User: The target is glutathione transferase from Graphocephala atropunctata.

Target sequence: MWEANEEIKKTKKETYIKETLPFYMEKLDAVVKENGGYLANKKLSWVDFVFASVTEFLSYATDVPDATADYPNLHALREKIFNMPQIKKWIAKRPNTPF

Starting minibinder: EEEEEEEEEIEKFIELLERIRFILKKFFRFGGNSKTQKRFLEEFIEILLEFVKDSSDKEEKAVIIFIFFIIKDFFEKIFIEDEEE

Predicted complex (target, then binder):
Amino acid sequence: MWEANEEIKKTKKETYIKETLPFYMEKLDAVVKENGGYLANKKLSWVDFVFASVTEFLSYATDVPDATADYPNLHALREKIFNMPQIKKWIAKRPNTPF
Amino acid sequence: EEEEEEEEEIEKFIELLERIRFILKKFFRFGGNSKTQKRFLEEFIEILLEFVKDSSDKEEKAVIIFIFFIIKDFFEKIFIEDEEE
Repeated sequence: MWEANEEIKKTKKETYIKETLPFYMEKLDAVVKENGGYLANKKLSWVDFVFASVTEFLSYATDVPDATADYPNLHALREKIFNMPQIKKWIAKRPNTPF
Repeated sequence: EEEEEEEEEIEKFIELLERIRFILKKFFRFGGNSKTQKRFLEEFIEILLEFVKDSSDKEEKAVIIFIFFIIKDFFEKIFIEDEEE
């Protein structure tokens, strides 16, 4: 009985990782490709930062190393943001724990 | 002057990162039911709306809605036990 609930949660997580998330990520990757490396208006903007934050969370929450790994344009965008000097400084100041 | 405006914009983006990270961590740790999840989605959208009001355009709005559904589907499909979609 209690094992059935755990298997349902495991199945939902697997479905999200294998089907739901790729559906969104494939479309966003195409958007970044068409917008010259950005999500909107061919330039860096706040939506790129929301995306970077969300994918950092998703990588942790779904136990994958990098939610953008299979999406070259999204991965490049994420790397660009997290390699900015101001962002590196912010990362160095925040707690060095998963959560 | 233009470099100062760019630096000011980046500081706002960092504040946005901090707010998003905080709220996602809070609800990942404590958001295990549909009522708490509704509160999370309301708080998350409130943050996004602050930025939409300041500098919104159609492309930014479309992308943000898409990103919002990524998070909404995560919490609905992994944490919600009340309904099947």

All structures and binding outcomes here come from computation, not measurement.

The first design makes the edit L24->F in the binder's first helix, where leucine rests against target F57. Is it predicted to bind worse than the starting design?

Advisor: No, better, and it becomes the incumbent. F24 keeps target F57 and adds V54 and F99, while binder F27 and F28 gain contacts with F57 and F99 respectively. The larger ring may help knit these aromatic side chains together.

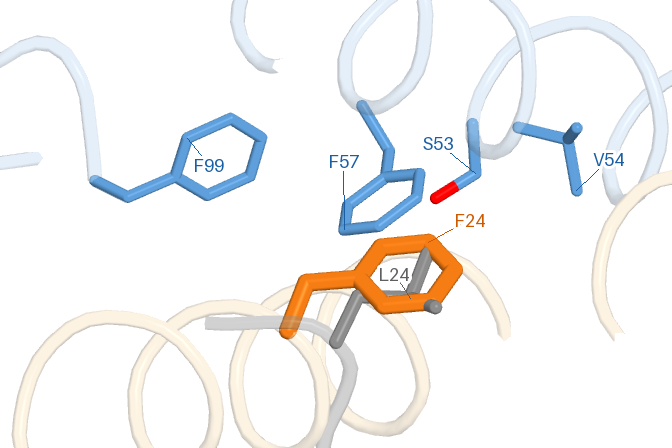
Binder edit L24->F beside target V54, F57 and F99, with the old side chain gray, the new one orange and target residues blue. In every panel, a dashed line is a polar contact in that particular model; the text goes by what most predictions agree on, which may be fewer bonds.

User: Next come F44->W, L48->F, I67->L and D82->Q. F44 grazes target V50 and V54, L48 touches V50, I67 meets F51 and V54, and D82 has no lasting partner. True or false: these edits strengthen predicted binding.

Advisor: False; it gets weaker, so the incumbent stays. L67 keeps its target partners and adds V50, but W44, F48 and Q82 make no consistent contact. The bulkier rings may fit poorly in the second helix, though no edit is isolated.

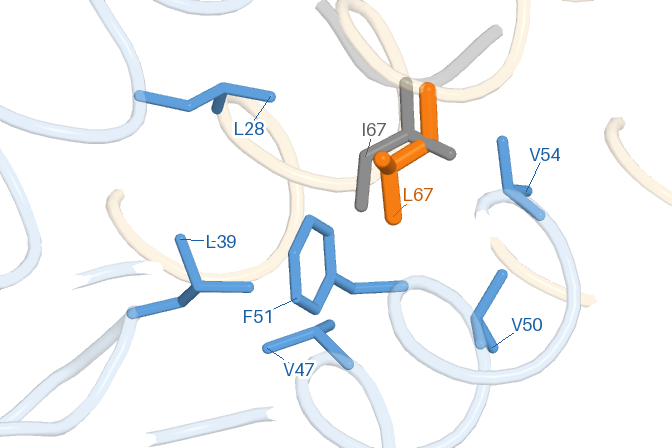
Binder edit I67->L near target V50, F51 and V54.

User: In the third helix, I70 touches target Y24 and L58, and its backbone hydrogen-bonds to Y16. Would I70->M be preferred over the incumbent?

Advisor: No; neither is predicted to bind better, and I70 stays. The longer, flexible methionine keeps those contacts and also reaches target L21 and L28, but the extra reach brings no clear benefit here.

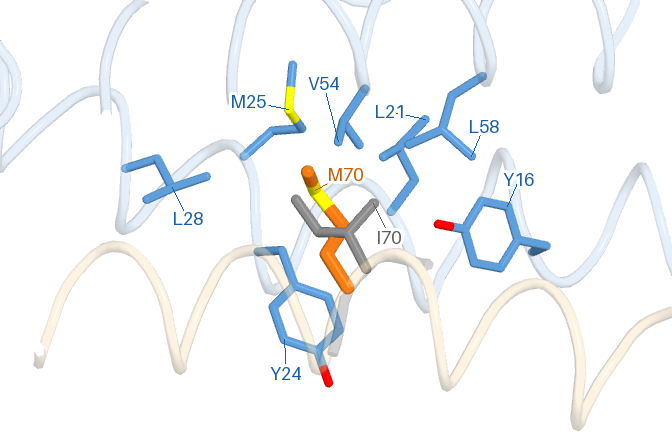
Binder edit I70->M among target Y16, L21, Y24, L28 and L58.

User: F74 lies against target Y16, F57 and A61. Is the F74->A design predicted to be a stronger binder?

Advisor: No, it comes out about the same and is not kept. Alanine still touches target Y16 and F57 but loses A61. The large ring appears dispensable.

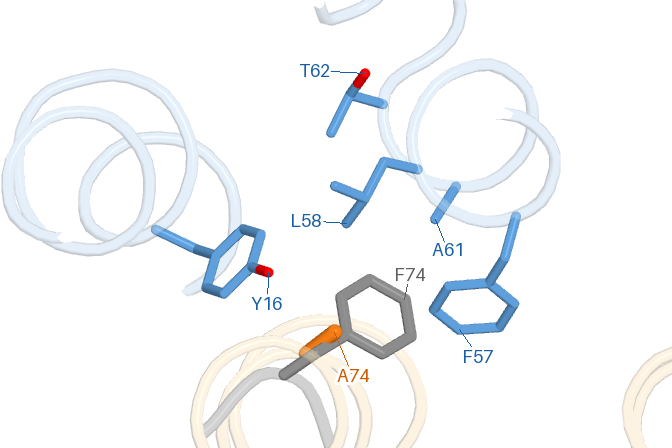
Binder edit F74->A near target Y16, F57 and A61.

User: Now F13->W, R21->W, V63->I and D73->Y. On the target, F13 touches S45, W46 and F49, V63 touches L39 and V47, and D73 meets T20 and hydrogen-bonds to Y24. R21 forms a salt bridge with target E56, hydrogen-bonds to the T97 and P98 backbone, and lies against W90, F99 and the like-charged R94. Is this design predicted to bind worse than the incumbent?

Advisor: No, it is equivalent, and the incumbent stands. W21 and Y73 give up the polar bonds while adding target P95 and Y16 respectively; W13 adds L44, and I63 keeps the same partners. New nonpolar contact and relief of the repulsion with R94 may offset the lost bonds.

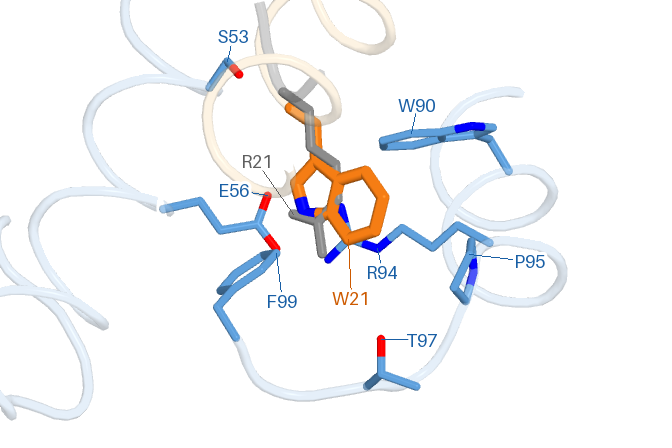
Binder edit R21->W near target E56, W90, R94, P95 and F99.

User: I20 sits against target V50 and S53, and E81 forms a salt bridge with target K12. True or false: I20->S with E81->Q improves predicted binding.

Advisor: False; it weakens, and both edits are dropped. S20 only brushes target S53, binder F24 loses V54, and Q81 holds K12 through a hydrogen bond alone. Either the lost hydrophobic cover or the lost charge pair could be responsible.

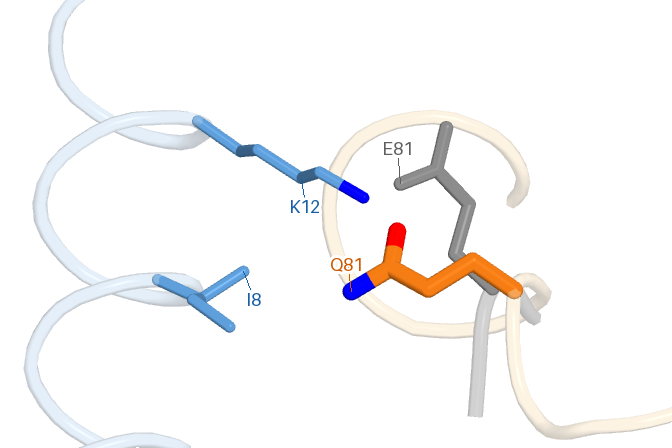
Binder edit E81->Q near target I8 and K12.

User: Take F24->V, K25->A, F27->V and I78->L. F24 contacts target V54, F57 and F99, K25 touches F99, F27 touches F57, and I78 meets K13 and Y16. Would this design be preferred?

Advisor: No, the incumbent is predicted to bind better. V24 trades target V54 for Y60, A25 keeps F99, V27 loses contact, and L78 only skims K12 and K13. Binder K77 also loses its hydrogen bond to target T20. Thinner packing at both sites is a plausible cause, but no single edit can be blamed.

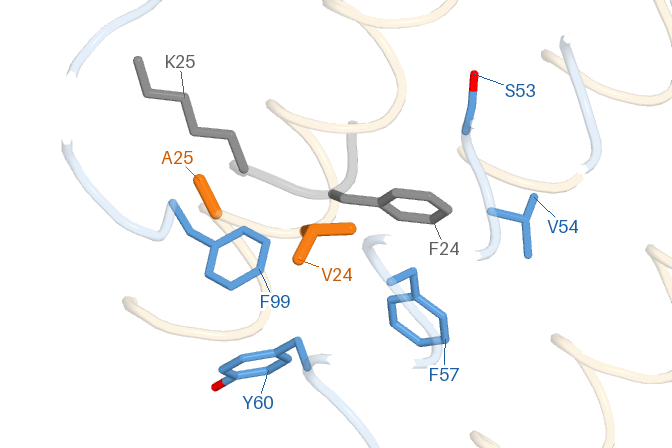
Binder edits F24->V and K25->A near target V54, F57, Y60 and F99.

User: What about I10->L, R21->F, F28->V and E60->A? I10 touches target M84 and Q86, R21 has its polar network around E56, F28 covers F57, Y60, A61 and F99, and E60 touches V47 and hydrogen-bonds to W46. Is stronger binding expected?

Advisor: No, it is predicted to bind about as well and is set aside. L10 adds target F49, F21 keeps W90, R94 and F99, V28 retains only Y60 and F99, and A60 touches W46. Again an aromatic ring is tolerated at binder position 21, suggesting that the salt bridge is not essential.

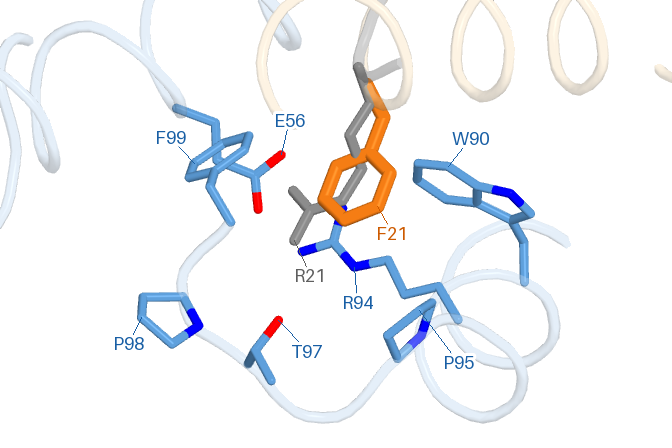
Binder edit R21->F near target E56, W90, R94 and F99.

User: Next are L16->I, I20->G, I70->Y and E81->Y. L16 touches target W46 and V50, I20 touches V50 and S53, I70 meets Y16, Y24 and L58, and E81 pairs with K12. Is predicted binding worse than the incumbent's?

Advisor: Yes, far worse, so nothing carries forward. I16 and G20 lose contact with the target, and binder F13 slips off S45 and W46. Y70 adds target L21, M25 and V54 but loses the Y16 hydrogen bond, while Y81 rests on I8 and K12 without a salt bridge. Glycine may both leave a cavity and loosen the helix, although the other edits could share the cost.

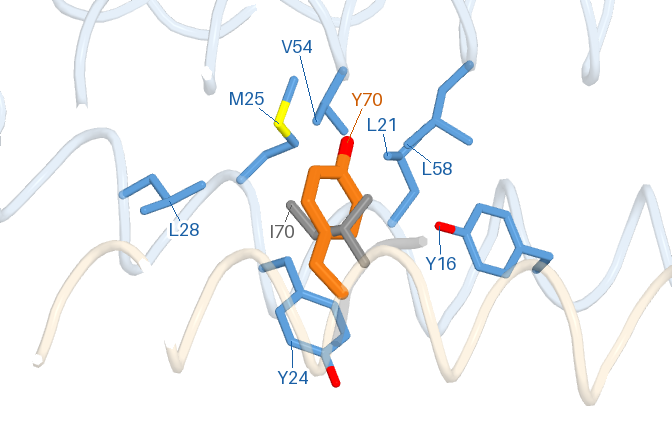
Binder edit I70->Y among target L21, Y24, M25, V54 and L58.

User: Consider F24->G, F51->H, I64->L and K77->E. F24 touches target V54, F57 and F99, binder F51 touches W46, I64 meets W46, V47 and V50, and K77 hydrogen-bonds to T20. True or false: predicted binding strengthens.

Advisor: False; it is essentially unchanged, and the incumbent remains. H51, L64 and E77 keep their target partners, while G24 makes only faint contact with F57 and F99. Binder F40 now reaches target F57 and may compensate, but the contacts do not really explain why losing the ring is tolerated.

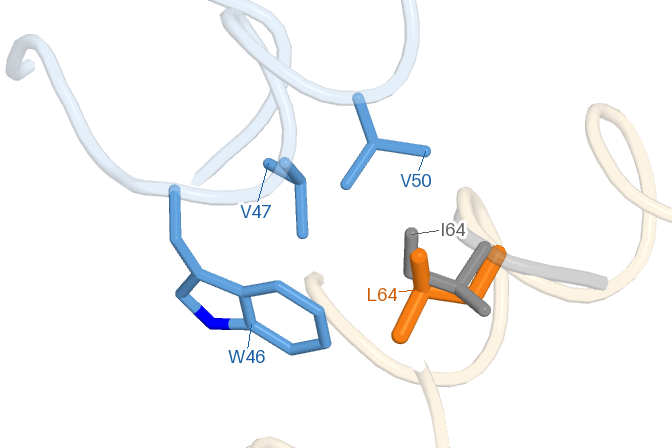
Binder edit I64->L beside target W46, V47 and V50.

User: E5, in the binder's opening loop, has no regular partner, while L17 contacts target F49, S53 and W90. Would E5->L with L17->M be preferred?

Advisor: Yes, it is predicted to bind better and becomes the incumbent. L5 settles against target L44 and F49, and M17 keeps F49 and W90 while exchanging S53 for F82. Both put nonpolar side chains around target F49, which probably helps, though their shares cannot be separated.

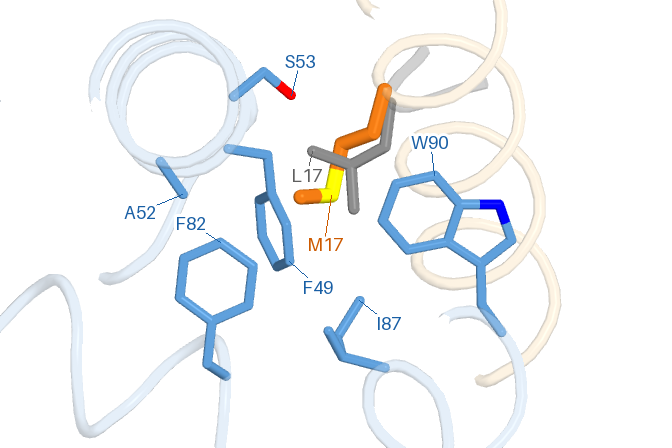
Binder edit L17->M near target F49, S53, F82 and W90.

User: E3 has no lasting contact, and I70 still meets target Y16, Y24 and L58. Is the design with E3->D and I70->M a stronger predicted binder?

Advisor: No, it is about level, and neither edit is kept. D3 hydrogen-bonds to target Y38, and M70 again adds L21 and L28. A hydrogen bond from a loose terminus may be worth little, since water competes for it.

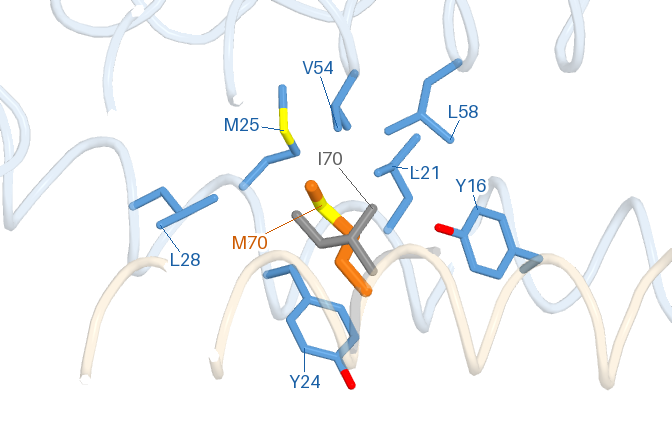
Binder edit I70->M near target L21, Y24, L28 and L58.

User: Now F24->M and I67->L. F24 touches target V54, F57 and F99, and I67 touches V50, F51 and V54. Is this design expected to bind worse than the incumbent?

Advisor: No, it is predicted to be equivalent, so the incumbent holds. Both new side chains lose target V54 but keep their other partners. These sites seem to accept more than one hydrophobic shape.

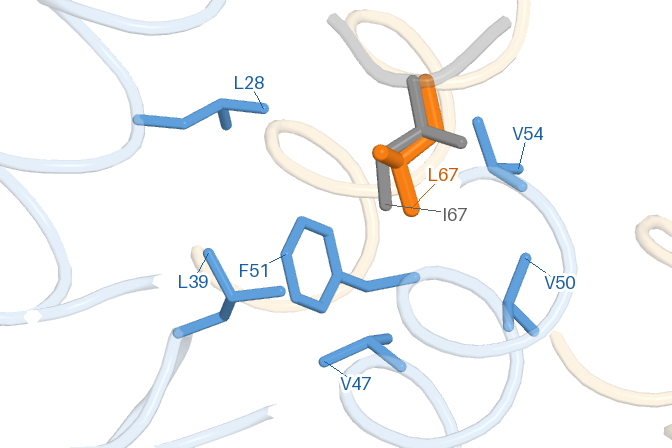
Binder edit I67->L beside target V50, F51 and V54.

User: In this incumbent, K77 leans on target Y16. True or false: K77->N strengthens predicted binding.

Advisor: False; it is essentially unchanged, and lysine stays. N77 touches target K12 instead, while binder D73 picks up Y16. The positive charge appears to matter little here.

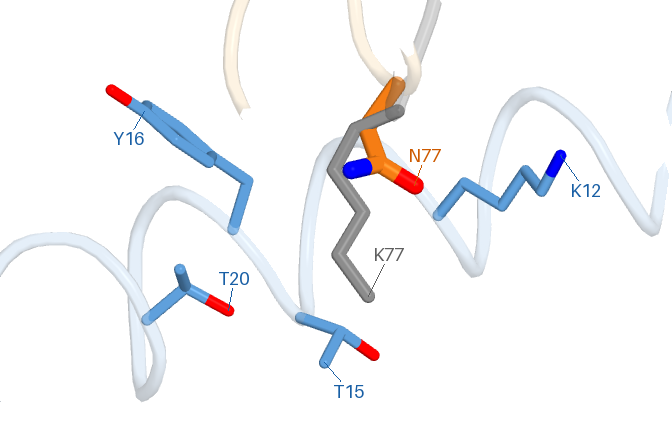
Binder edit K77->N near target K12, Y16 and T20.

User: Next come I14->V, F69->D, I70->M and F74->A. I14 touches target Q86, I87 and W90, F69 touches Y24, I70 meets Y16, Y24 and L58, and F74 meets Y16, F57 and A61. Would this design be preferred?

Advisor: Yes, it is predicted to bind better, and all four edits enter the incumbent. V14 keeps only target W90, D69 stays on Y24, A74 keeps only Y16, and M70 adds L21 and L28. Binder F66, I67 and I71 gain target F23, L28 and L58 respectively. I70->M and F74->A were each neutral alone in an earlier incumbent. Together they may let the third helix seat better, but the edits at 14 and 69 could equally matter.

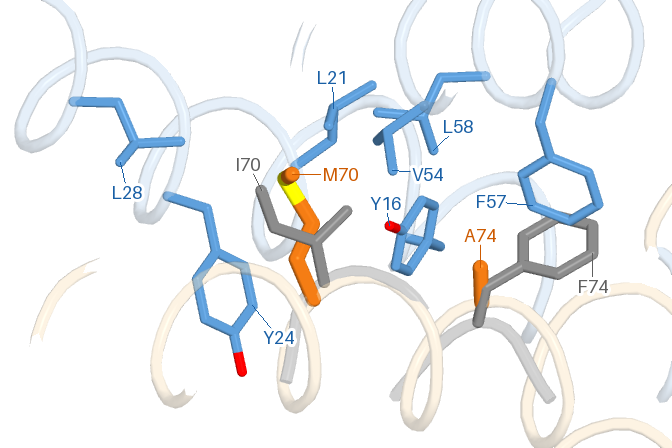
Binder edits I70->M and F74->A near target Y16, L21, Y24, L28, F57 and L58.

User: E2 and D82 lie in the binder's terminal loops, neither in sustained contact with the target. Does E2->P with D82->P give a stronger predicted binder?

Advisor: No, it fares about the same and is not adopted. Neither proline engages the target. Binder K77 gains a backbone hydrogen bond to target K13, but stiffening these ends seems to offer little.

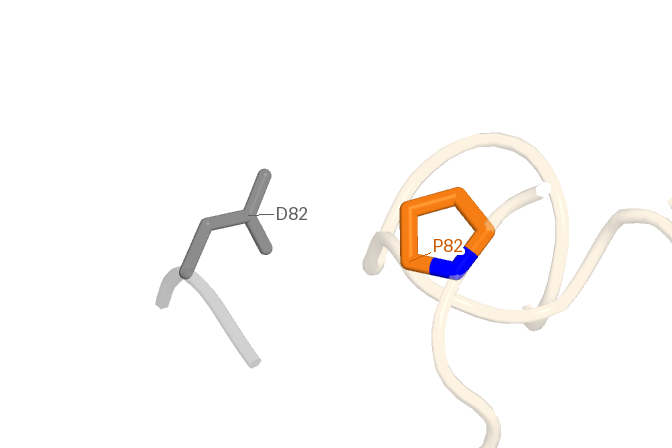
Binder edit D82->P, with the old binder overlaid on the new pose and no target residue near enough to draw.

User: V63 touches target L39 and V47, and F66 lies across F23, Y24, K27 and L28. With V63->I and F66->R, is predicted binding worse than the incumbent's?

Advisor: Yes, it is worse, and the edits are discarded. I63 adds target V31, but R66 keeps only L28, which binder I67 loses. Arginine is the likelier cause, since it replaces a ring with a positive charge on a largely nonpolar patch beside target K27. V63->I also appeared in an earlier neutral design, though neither edit is tested alone.

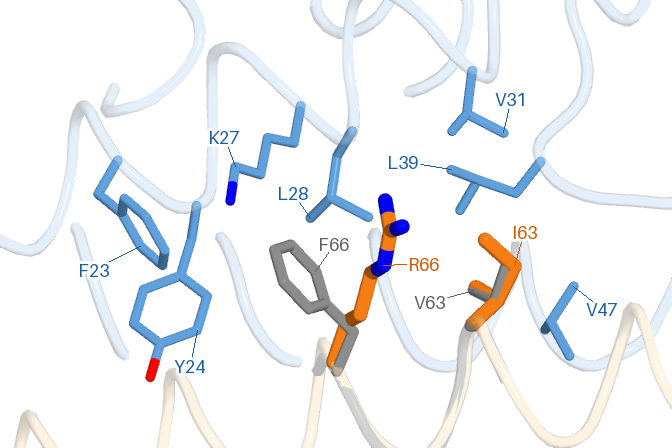
Binder edits F66->R and V63->I near target F23, Y24, K27, L28, V31 and L39.

User: K77 now touches target K12 and Y16 and hydrogen-bonds to T20. True or false: K77->N improves predicted binding in this setting.

Advisor: False; there is little change, and the incumbent stays. N77 keeps target K12 and Y16 and trades the T20 bond for a backbone bond with K13, while binder E81 loses a salt bridge to target K9. These polar links seem easily exchanged.

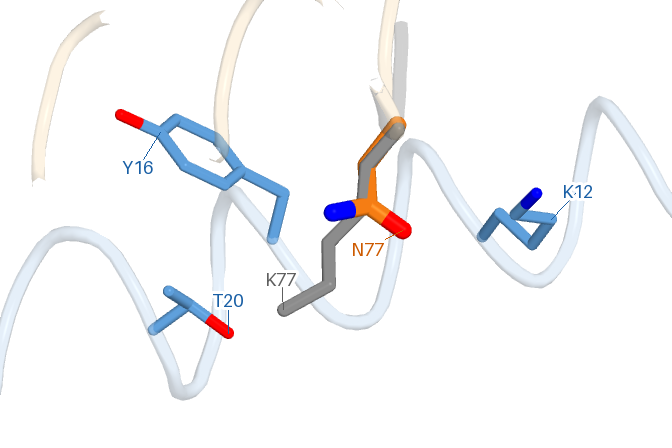
Binder edit K77->N beside target K12, Y16 and T20.

User: Take F27->W, F66->Y, M70->S and I71->L. F27 touches target F57, F66 covers F23, Y24, K27 and L28, M70 meets Y16, L21, Y24, L28 and L58, and I71 touches V54, F57 and L58. Would this design be preferred?

Advisor: No, the incumbent is predicted to bind far better. W27 keeps target F57, but Y66 loses F23, S70 retains only Y24, and L71 only F57. A small polar serine probably leaves the hydrophobic pocket around target L21, L28 and L58 unfilled, with the neighboring edits perhaps adding to the loss.

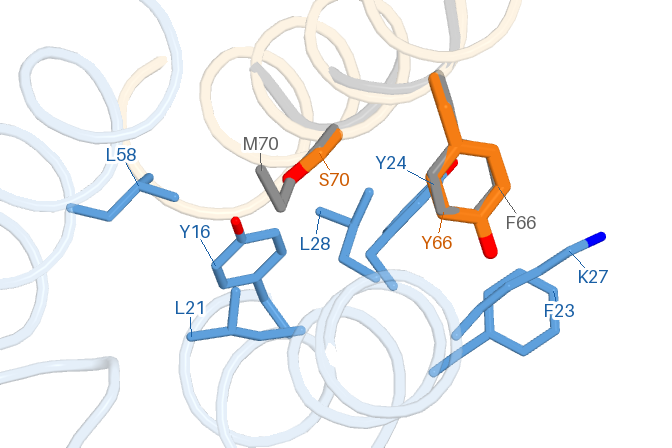
Binder edits M70->S and F66->Y near target L21, F23, Y24, L28 and L58.

User: Which design is best overall?

Advisor: The incumbent carrying E5->L, I14->V, L17->M, L24->F, F69->D, I70->M and F74->A. It is predicted to bind far better than the start, with a confidently modelled interface.

Final sequence: EEEELEEEEIEKFVELMERIRFIFKKFFRFGGNSKTQKRFLEEFIEILLEFVKDSSDKEEKAVIIFIFDMIKDAFEKIFIEDEEE

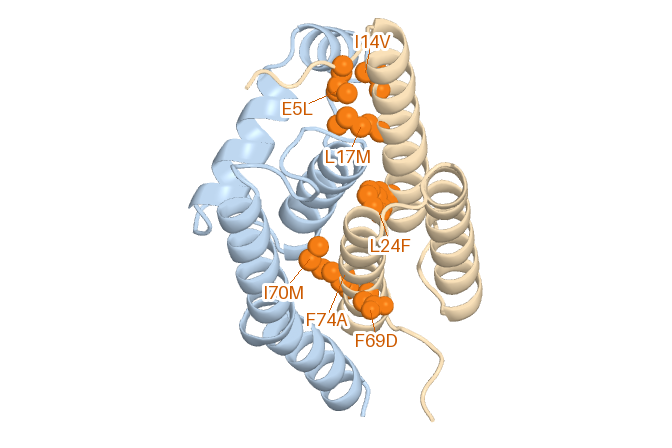
The whole final complex, with the target pale blue, the binder pale orange and side chains that differ from the start as orange spheres.

User: What does this target want from a binder?

Advisor: The predictions favor broad hydrophobic contact from the binder's first and third helices. In and just before the first, they favor L5 and M17 around target F49, with F13, L16 and I20 covering target W46, V50 and S53. Phenylalanine beats leucine at binder position 24, beside target F57 and F99, though methionine and even glycine are tolerated in combinations.

In the third helix, they favor aliphatic side chains at 63, 64, 67 and 71, phenylalanine at 66 against target F23 and Y24, and methionine or isoleucine at 70 toward target L58. Alanine suffices at 74, position 77 accepts varied polar residues, and 21 accepts arginine or an aromatic ring.

Designs fare worse with serine or glycine at binder position 20, arginine at 66, serine or tyrosine at 70, larger rings at 44 and 48, an uncharged residue at 81, or joint trimming of 24, 25 and 27. All of these came with other edits, so they are warnings about combinations, and the safest reading is to keep the hydrophobic patches filled.